The target is the GrdX protein from Bacillota.

Target sequence: MAANFRIITNNPAVKEAFPDVTNHYEANVEGVFKLGRDAVHLGAKLINHPLSGSIKPNESPYKSLVLSKAPADLDFYSLAHIEEALQVFYKLGIRHRDYHEGTLEDFRIIDLDLIRSAIQALPSTYHF

Starting minibinder: SNVERILKRQIRMEKAKVKEKLVELIALVKEGGTPEDQKELPEIMKLFKELMAMTAPDNKDATFEQIFKKIGLILELADKVIKRIRRRRQ

In silico complex, binder last:
């Protein structure tokens, strides 16, 4: 696949749907944000807003980030957004540990559709 | 066309609102929903799965009108349950 983007996620449904562009991690939402921050420091541009579709990032146990694949100079907008998301997450804490599998499945499906929508909206510059 | 691109962008934005509302709904139902609330959640999720199919890239049958109506229905039903739970907590 000649895609010029990648996905960092803790949602296995996203890896199953987009295997060629997805890095799946056994991490909580904080871990996903930190992995995204590391990628931004290495030159990735954060394509979707890390708080996209969620006022409270701690309500779902799943998070997916869409990033540019090609390295570039540090993108300060991406860094500011990911640092803001971490600050919000730290204020709110983790809420997902008591969910049973049926509820986890619902959260995975919602996150998957968010990512499908983000991919569909990508400018043509990401699909060389 | 520009009109088609605008409508597709509007659908994506409205779907984002749906997803945010559904995440809130699931959390509230699981934290303090009655059996009635818990019974309604799967029905709302079924409607969302239908919306996912209607807006899939390979779907050529669903019209923009049908998609916006489905979105409106999901938001209305989810909001009703959310408001009912929040009123009980007051």

All structures and binding outcomes here are computed predictions, not measurements.

## Step 1: Position 23

Problem: Is predicted binding worse or better with Val23→Leu, in the binder's first helix?

Solution: Worse. Both side chains rest against the target's Phe107 and Ile110, but leucine trades target Glu59 for Ser54. The binder's Arg12 and Glu20 also lose contacts, suggesting that the larger residue shifts the helix. Val23 stays.

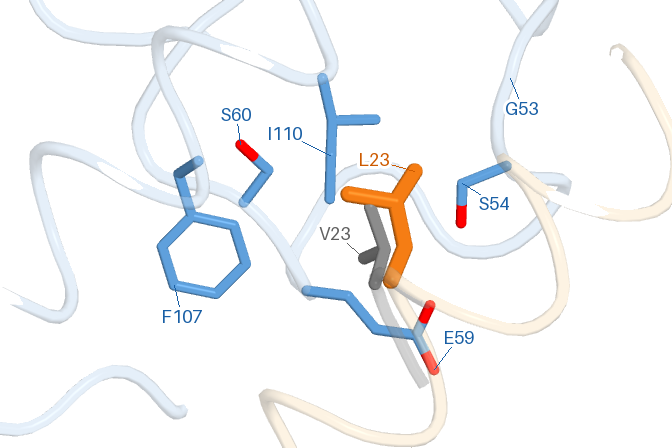
Val23→Leu near target Ser54, Glu59, Phe107 and Ile110, with the old side chain gray, the new one orange and target residues blue. Here and below, any dashes link polar atoms that lie close in one sampled model; the description keeps to bonds found in a majority of the models.

## Step 2: Position 24

Problem: Is Glu24→Ser, in the first helix, tolerated without loss of predicted affinity?

Solution: Yes, and predicted affinity even improves. Glutamate only grazes the target's Glu59, whereas serine hydrogen-bonds to it. Removing a negative charge beside another probably helps. Ser24 is carried forward.

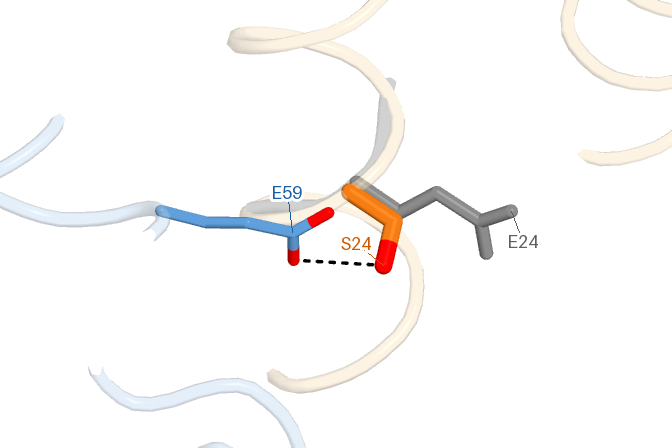
Glu24→Ser beside target Glu59.

## Step 3: Position 26

Problem: I need a binder at least as good as the best design so far. Does the Ile26→Thr variant clear that bar?

Solution: No, it is predicted to fall far short. Isoleucine, in the first helix, lies against the target's Phe107. The variant cannot be placed reliably, but small, polar threonine is plausibly a poor partner for that ring. Ile26 stays.

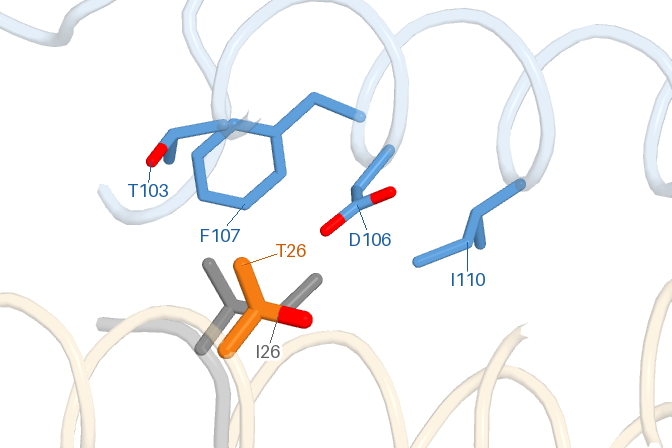
Ile26→Thr near target Asp106, Phe107 and Ile110.

## Step 4: Position 27

Problem: Assume Ala27→Val is introduced in the first helix. Is binding predicted to drop?

Solution: No, it is predicted to rise. Both residues touch the target's Glu59. Elsewhere, binder Lys49 reaches target Ile109, while binder Lys30 loses its packing and hydrogen bond with target Thr103. A larger nonpolar side chain may fill the space better. Val27 is kept.

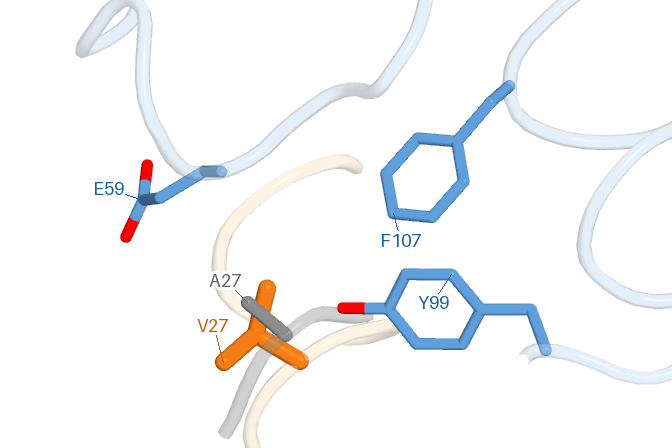
Ala27→Val near target Glu59, Tyr99 and Phe107.

## Step 5: Positions 19, 20, 30 and 37

Problem: Should the combination of Lys19→Arg, Glu20→Pro, Lys30→Ala and Asp37→Glu be avoided?

Solution: No, it boosts predicted binding. In the binder's first helix, Arg19 keeps lysine's packing against target Ile110, Asp113 and Leu114 and its salt bridge to Asp113, but loses a hydrogen bond to target Ser117. Proline settles against target Ser54, in a loop that glutamate only brushes, and alanine preserves the contact with target Tyr99.

Position 37, in the second helix, has no lasting target contact either way, and binder Val27 gains target Phe107. No single edit can take the credit, and all four are carried forward.

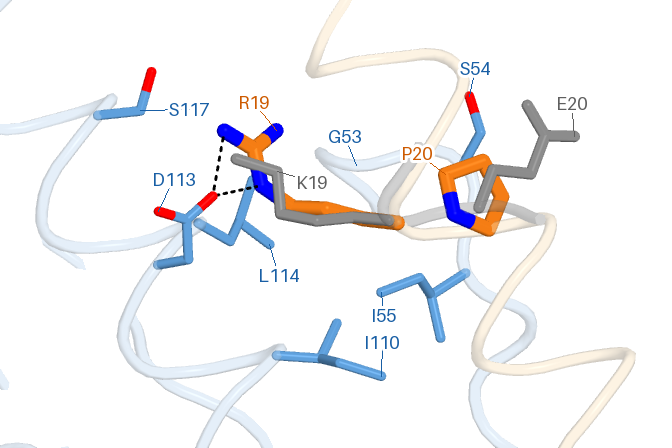
Lys19→Arg and Glu20→Pro near target Ser54, Ile110, Asp113 and Leu114.

## Step 6: Position 41

Problem: Is predicted binding worse or better with Leu41→Lys, in the second helix?

Solution: Neither; it is about the same. Leucine hardly reaches target Asp106, while lysine forms a salt bridge with it. Binder Met52 gains target Leu112, but binder Val27 loses target Glu59, so the changes may cancel. Leu41 stays.

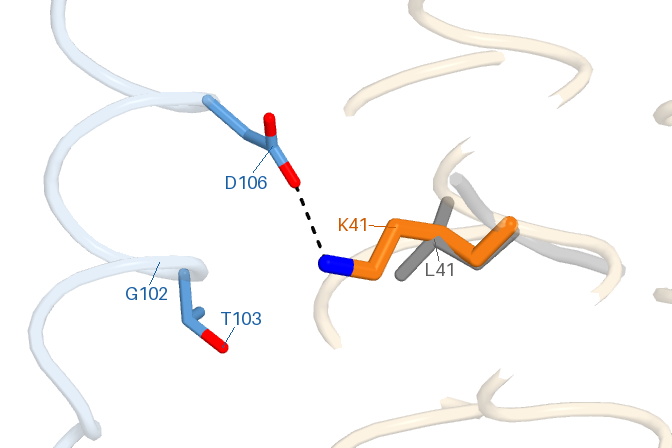
Leu41→Lys near target Thr103 and Asp106.

## Step 7: Position 57

Problem: Is Pro57→Glu, in a binder loop, tolerated without loss of predicted affinity?

Solution: Yes, with predicted affinity essentially unchanged. Proline leans on the target's Gln120 and glutamate only skims it, which suggests that this contact contributes little. Pro57 stays.

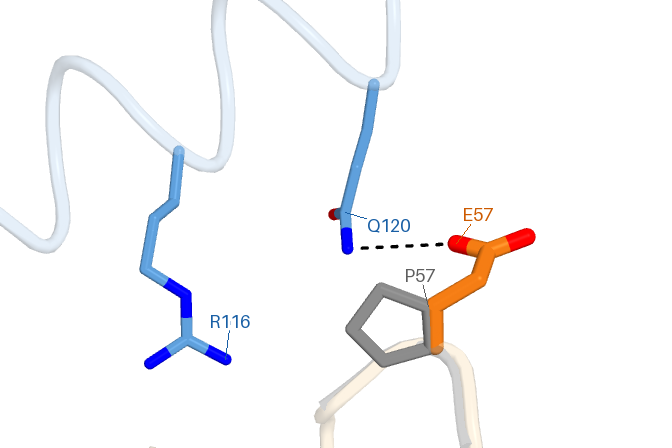
Pro57→Glu near target Arg116 and Gln120.

## Step 8: Positions 26, 30, 31 and 57

Problem: Is a variant with Ile26→Lys, Ala30→Thr, Glu31→Lys and Pro57→Ile at least as good as the best design so far?

Solution: No, its predicted binding falls short. Binder Lys26 still touches target Asp106 and Phe107, adding contact with Thr103 and a salt bridge to Asp106, and threonine keeps target Tyr99. Binder Lys31 loses glutamate's salt bridge to target Arg95, and binder Ile57 scarcely meets target Gln120.

A charge beside the target's Phe107 is a plausible cause, though the edits are not separated here. None is kept.

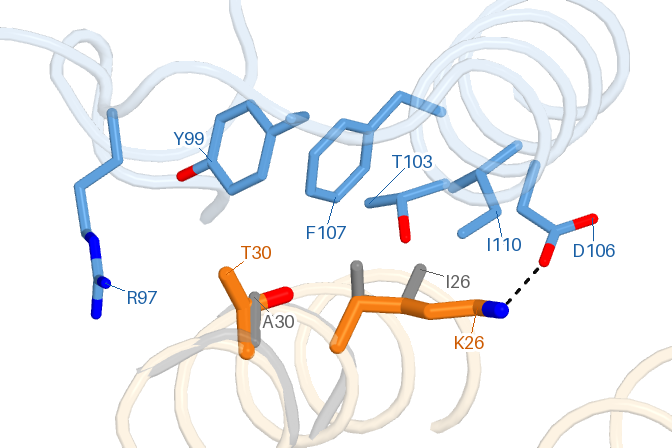
Ile26→Lys and Ala30→Thr near target Tyr99, Thr103, Asp106 and Phe107.

## Step 9: Position 15

Problem: Assume Lys15→Arg is introduced in the first helix. Is binding predicted to drop?

Solution: No, it is predicted to stay level. Either positive side chain forms a salt bridge with the target's Asp113 while sitting near its positive Arg116, so the balance of attraction and repulsion seems preserved. Lys15 stays.

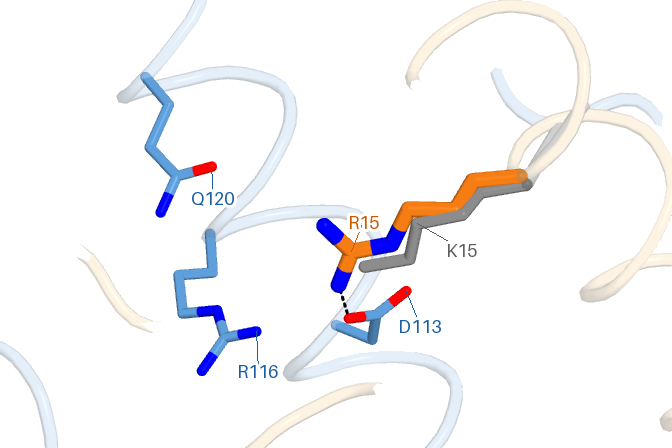
Lys15→Arg near target Asp113 and Arg116.

## Step 10: Position 49

Problem: Should Lys49→Leu, in the second helix, be avoided?

Solution: Not necessarily; it is predicted to be neutral. Leucine covers target Ile109, as lysine does, so the charge appears dispensable. Added contacts from binder Met45 and Met52 to target Ile109 and Leu112, respectively, bring no clear benefit. Lys49 stays.

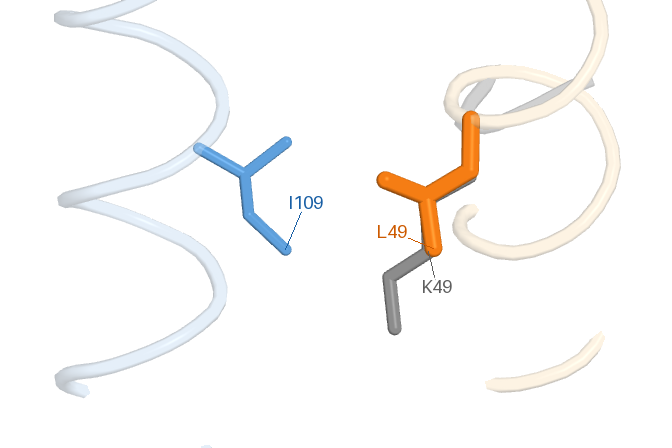
Lys49→Leu beside target Ile109.

## Step 11: Position 49

Problem: Is predicted binding worse or better with Lys49→Arg?

Solution: Neither; it hardly changes. Arginine retains target Ile109 and adds a salt bridge to target Asp106, while binder Met52 gains target Leu112. Such a charge pair may only repay the cost of displacing water. The edit is not kept.

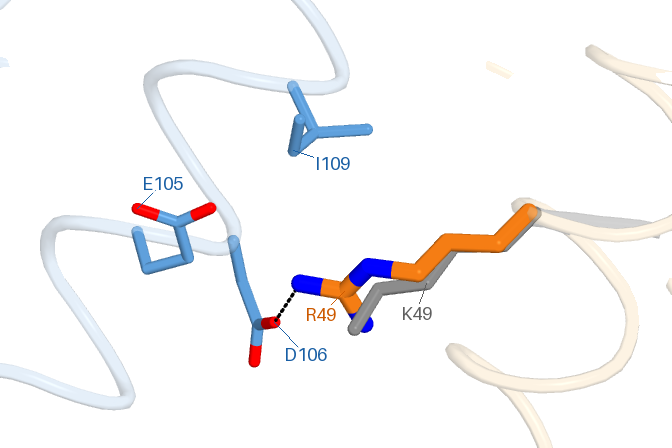
Lys49→Arg near target Asp106 and Ile109.

## Step 12: Position 19

Problem: Is Arg19→Tyr tolerated without loss of predicted affinity?

Solution: Yes, predicted affinity holds steady. Tyrosine lies across the same target residues, Ile110, Asp113 and Leu114, and replaces the salt bridge with hydrogen bonds to target Asp113 and Ser117. Binder Lys15 also bonds to that serine, while binder Lys49 leaves target Ile109. A neutral polar group seems sufficient here, but Arg19 stays.

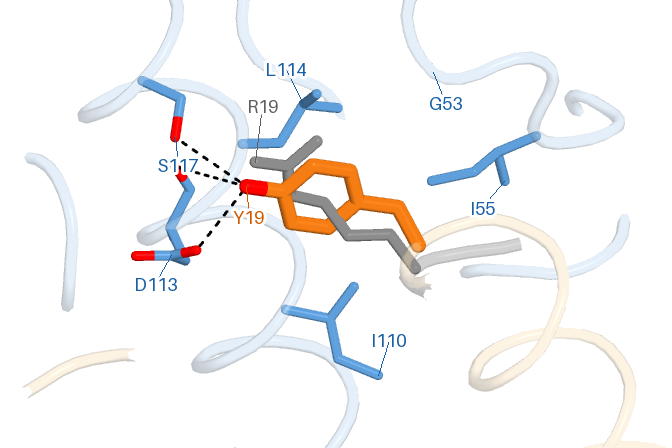
Arg19→Tyr near target Ile110, Asp113, Leu114 and Ser117.

## Step 13: Positions 12, 19, 20 and 26

Problem: I need to match the best design so far. Does a variant with Arg12→Tyr, Arg19→Leu, Pro20→Leu and Ile26→Glu clear that bar?

Solution: No, predicted binding is far worse. The variant has no dependable modelled placement, so its contacts are unknown. Leucine cannot reproduce binder Arg19's salt bridge to target Asp113, and glutamate would put a negative charge beside target Asp106 and Phe107. Packing against target Ala121 and Ser54 may also suffer. The blame cannot be divided, and all four edits are dropped.

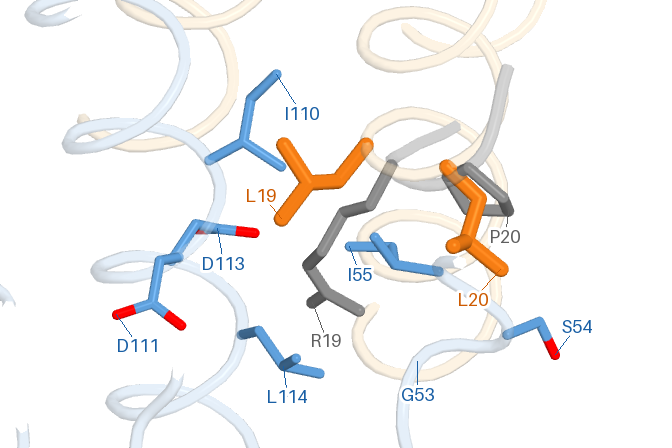
Arg19→Leu and Pro20→Leu, overlaid on the earlier design's pose, near target Ser54, Ile110 and Asp113.

## Step 14: Position 27

Problem: Assume Val27→Ile is introduced. Is binding predicted to drop?

Solution: No, it is predicted to stay level. Isoleucine keeps the target's Glu59 and Phe107 and reaches its Arg95, and binder Met45 and Met52 gain contacts too. Valine apparently supplies enough bulk already, and it stays.

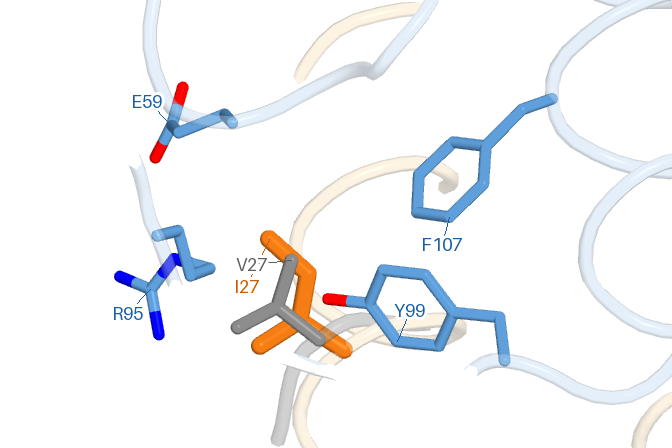
Val27→Ile near target Glu59, Arg95 and Phe107.

## Step 15: Position 24

Problem: Should Ser24→Tyr be avoided?

Solution: Not necessarily; the predicted effect is neutral. In the best design so far, serine only grazes target Glu59. Tyrosine brushes both that residue and target Arg95, which binder Val27 now touches. This fits the idea that losing the negative charge matters more than serine's earlier hydrogen bond. Ser24 stays.

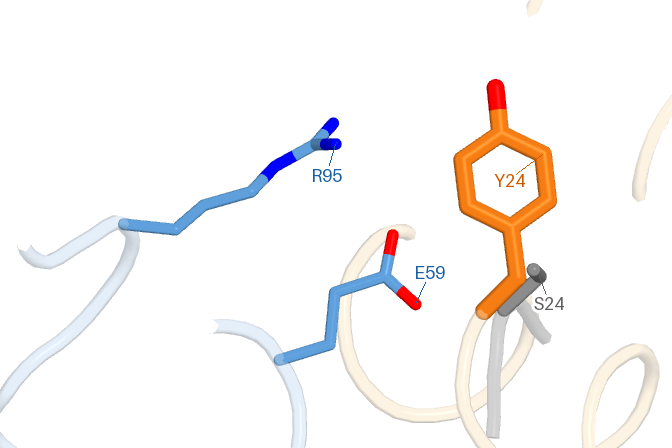
Ser24→Tyr near target Glu59 and Arg95.

## Step 16: Position 57

Problem: Is predicted binding worse or better with Pro57→His?

Solution: Neither; it is about the same. Like glutamate, histidine gives up most of proline's contact with target Gln120, again suggesting that this loop position is peripheral. Pro57 stays.

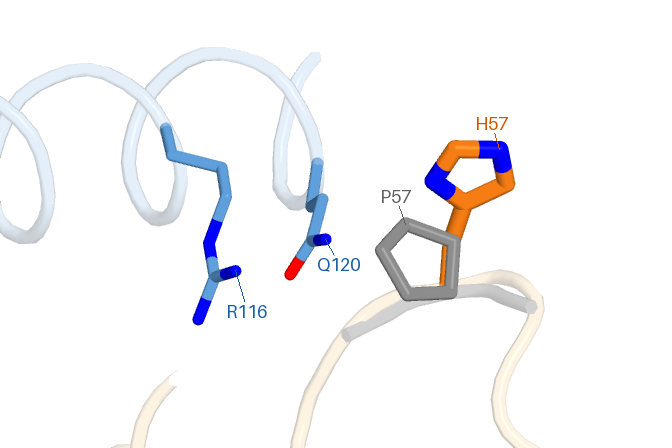
Pro57→His near target Arg116 and Gln120.

## Step 17: Position 19

Problem: Is Arg19→Met tolerated without loss of predicted affinity?

Solution: No, predicted affinity falls. Methionine preserves the packing against target Ile110, Asp113 and Leu114, but not the salt bridge. Lysine, arginine and tyrosine all give that aspartate a polar partner, so covering it without one is probably costly. Arg19 stays.

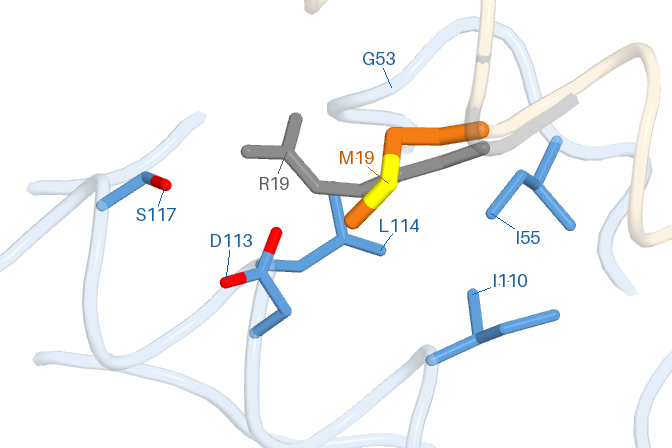
Arg19→Met near target Ile110, Asp113 and Leu114.

## Step 18: Position 12

Problem: I need a binder no worse than the best design so far. Does the Arg12→Leu variant qualify?

Solution: Yes, it is predicted to match it. Arginine, in the first helix, touches target Ala121, whereas leucine makes no consistent contact. That edge of the interface seems to matter little. Arg12 stays.

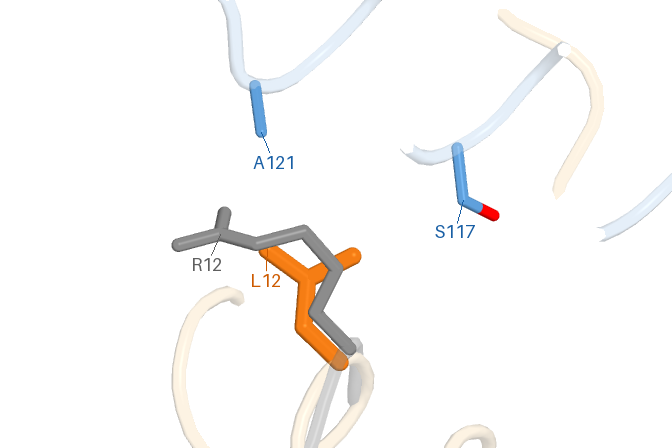
Arg12→Leu near target Ser117 and Ala121.

## Step 19: Position 31

Problem: Assume Glu31→Lys is introduced alone in the first helix. Is binding predicted to drop?

Solution: No, it is predicted to stay level. The salt bridge to target Arg95 disappears, but lysine lies against target Arg97 and binder Met52 gains target Leu112. The bridge appears dispensable, so this edit alone is unlikely to explain step 8. Glu31 stays.

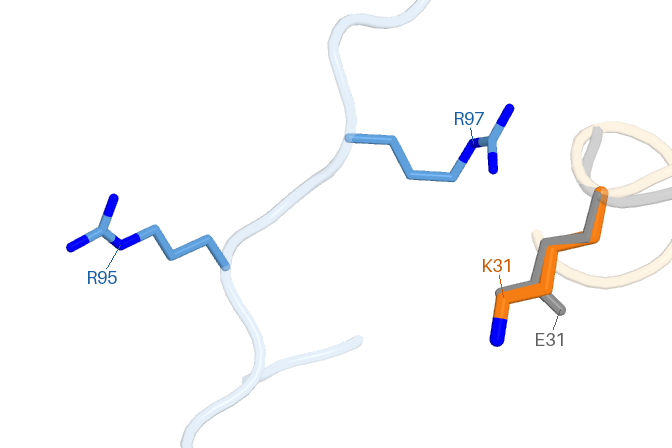
Glu31→Lys near target Arg95 and Arg97.

## The best design and what the target wants

The best design comes from step 5 and carries Lys19→Arg, Glu20→Pro, Glu24→Ser, Ala27→Val, Lys30→Ala and Asp37→Glu. It is predicted to bind far better than the start, with a confidently modelled interface.

Final sequence: SNVERILKRQIRMEKAKVRPKLVSLIVLVAEGGTPEEQKELPEIMKLFKELMAMTAPDNKDATFEQIFKKIGLILELADKVIKRIRRRRQ

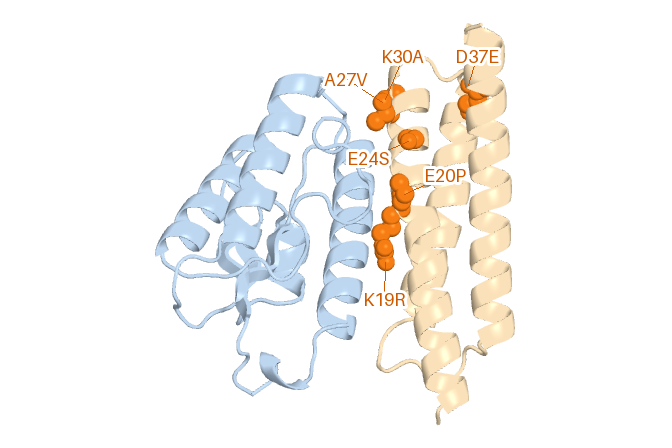
The final complex, with the target pale blue, the binder pale orange and side chains that differ from the start as orange spheres.

The predictions favor a binder that covers the target's helical Phe107, Ile109 and Ile110 while giving its Asp113 polar partners. On the binder's first helix, that means valine at 23, isoleucine at 26, valine or isoleucine at 27, and a large residue at 19 that both packs and makes a polar bond, such as arginine or tyrosine. Lysine and arginine serve equally at 15, and an uncharged residue is preferred at 24. The binder's Met45, Phe48 and Met52 supply packing from the second helix, though no edit tests them.

Binder positions 12, 31, 49 and 57 tolerate the single edits tried, and extra salt bridges to target Asp106 bring no predicted gain. The predictions argue against leucine at 23, glutamate at 24, a nonpolar residue at 19 and, especially, threonine at 26. Charged residues at 26 also look unfavorable, though they appear only alongside other edits.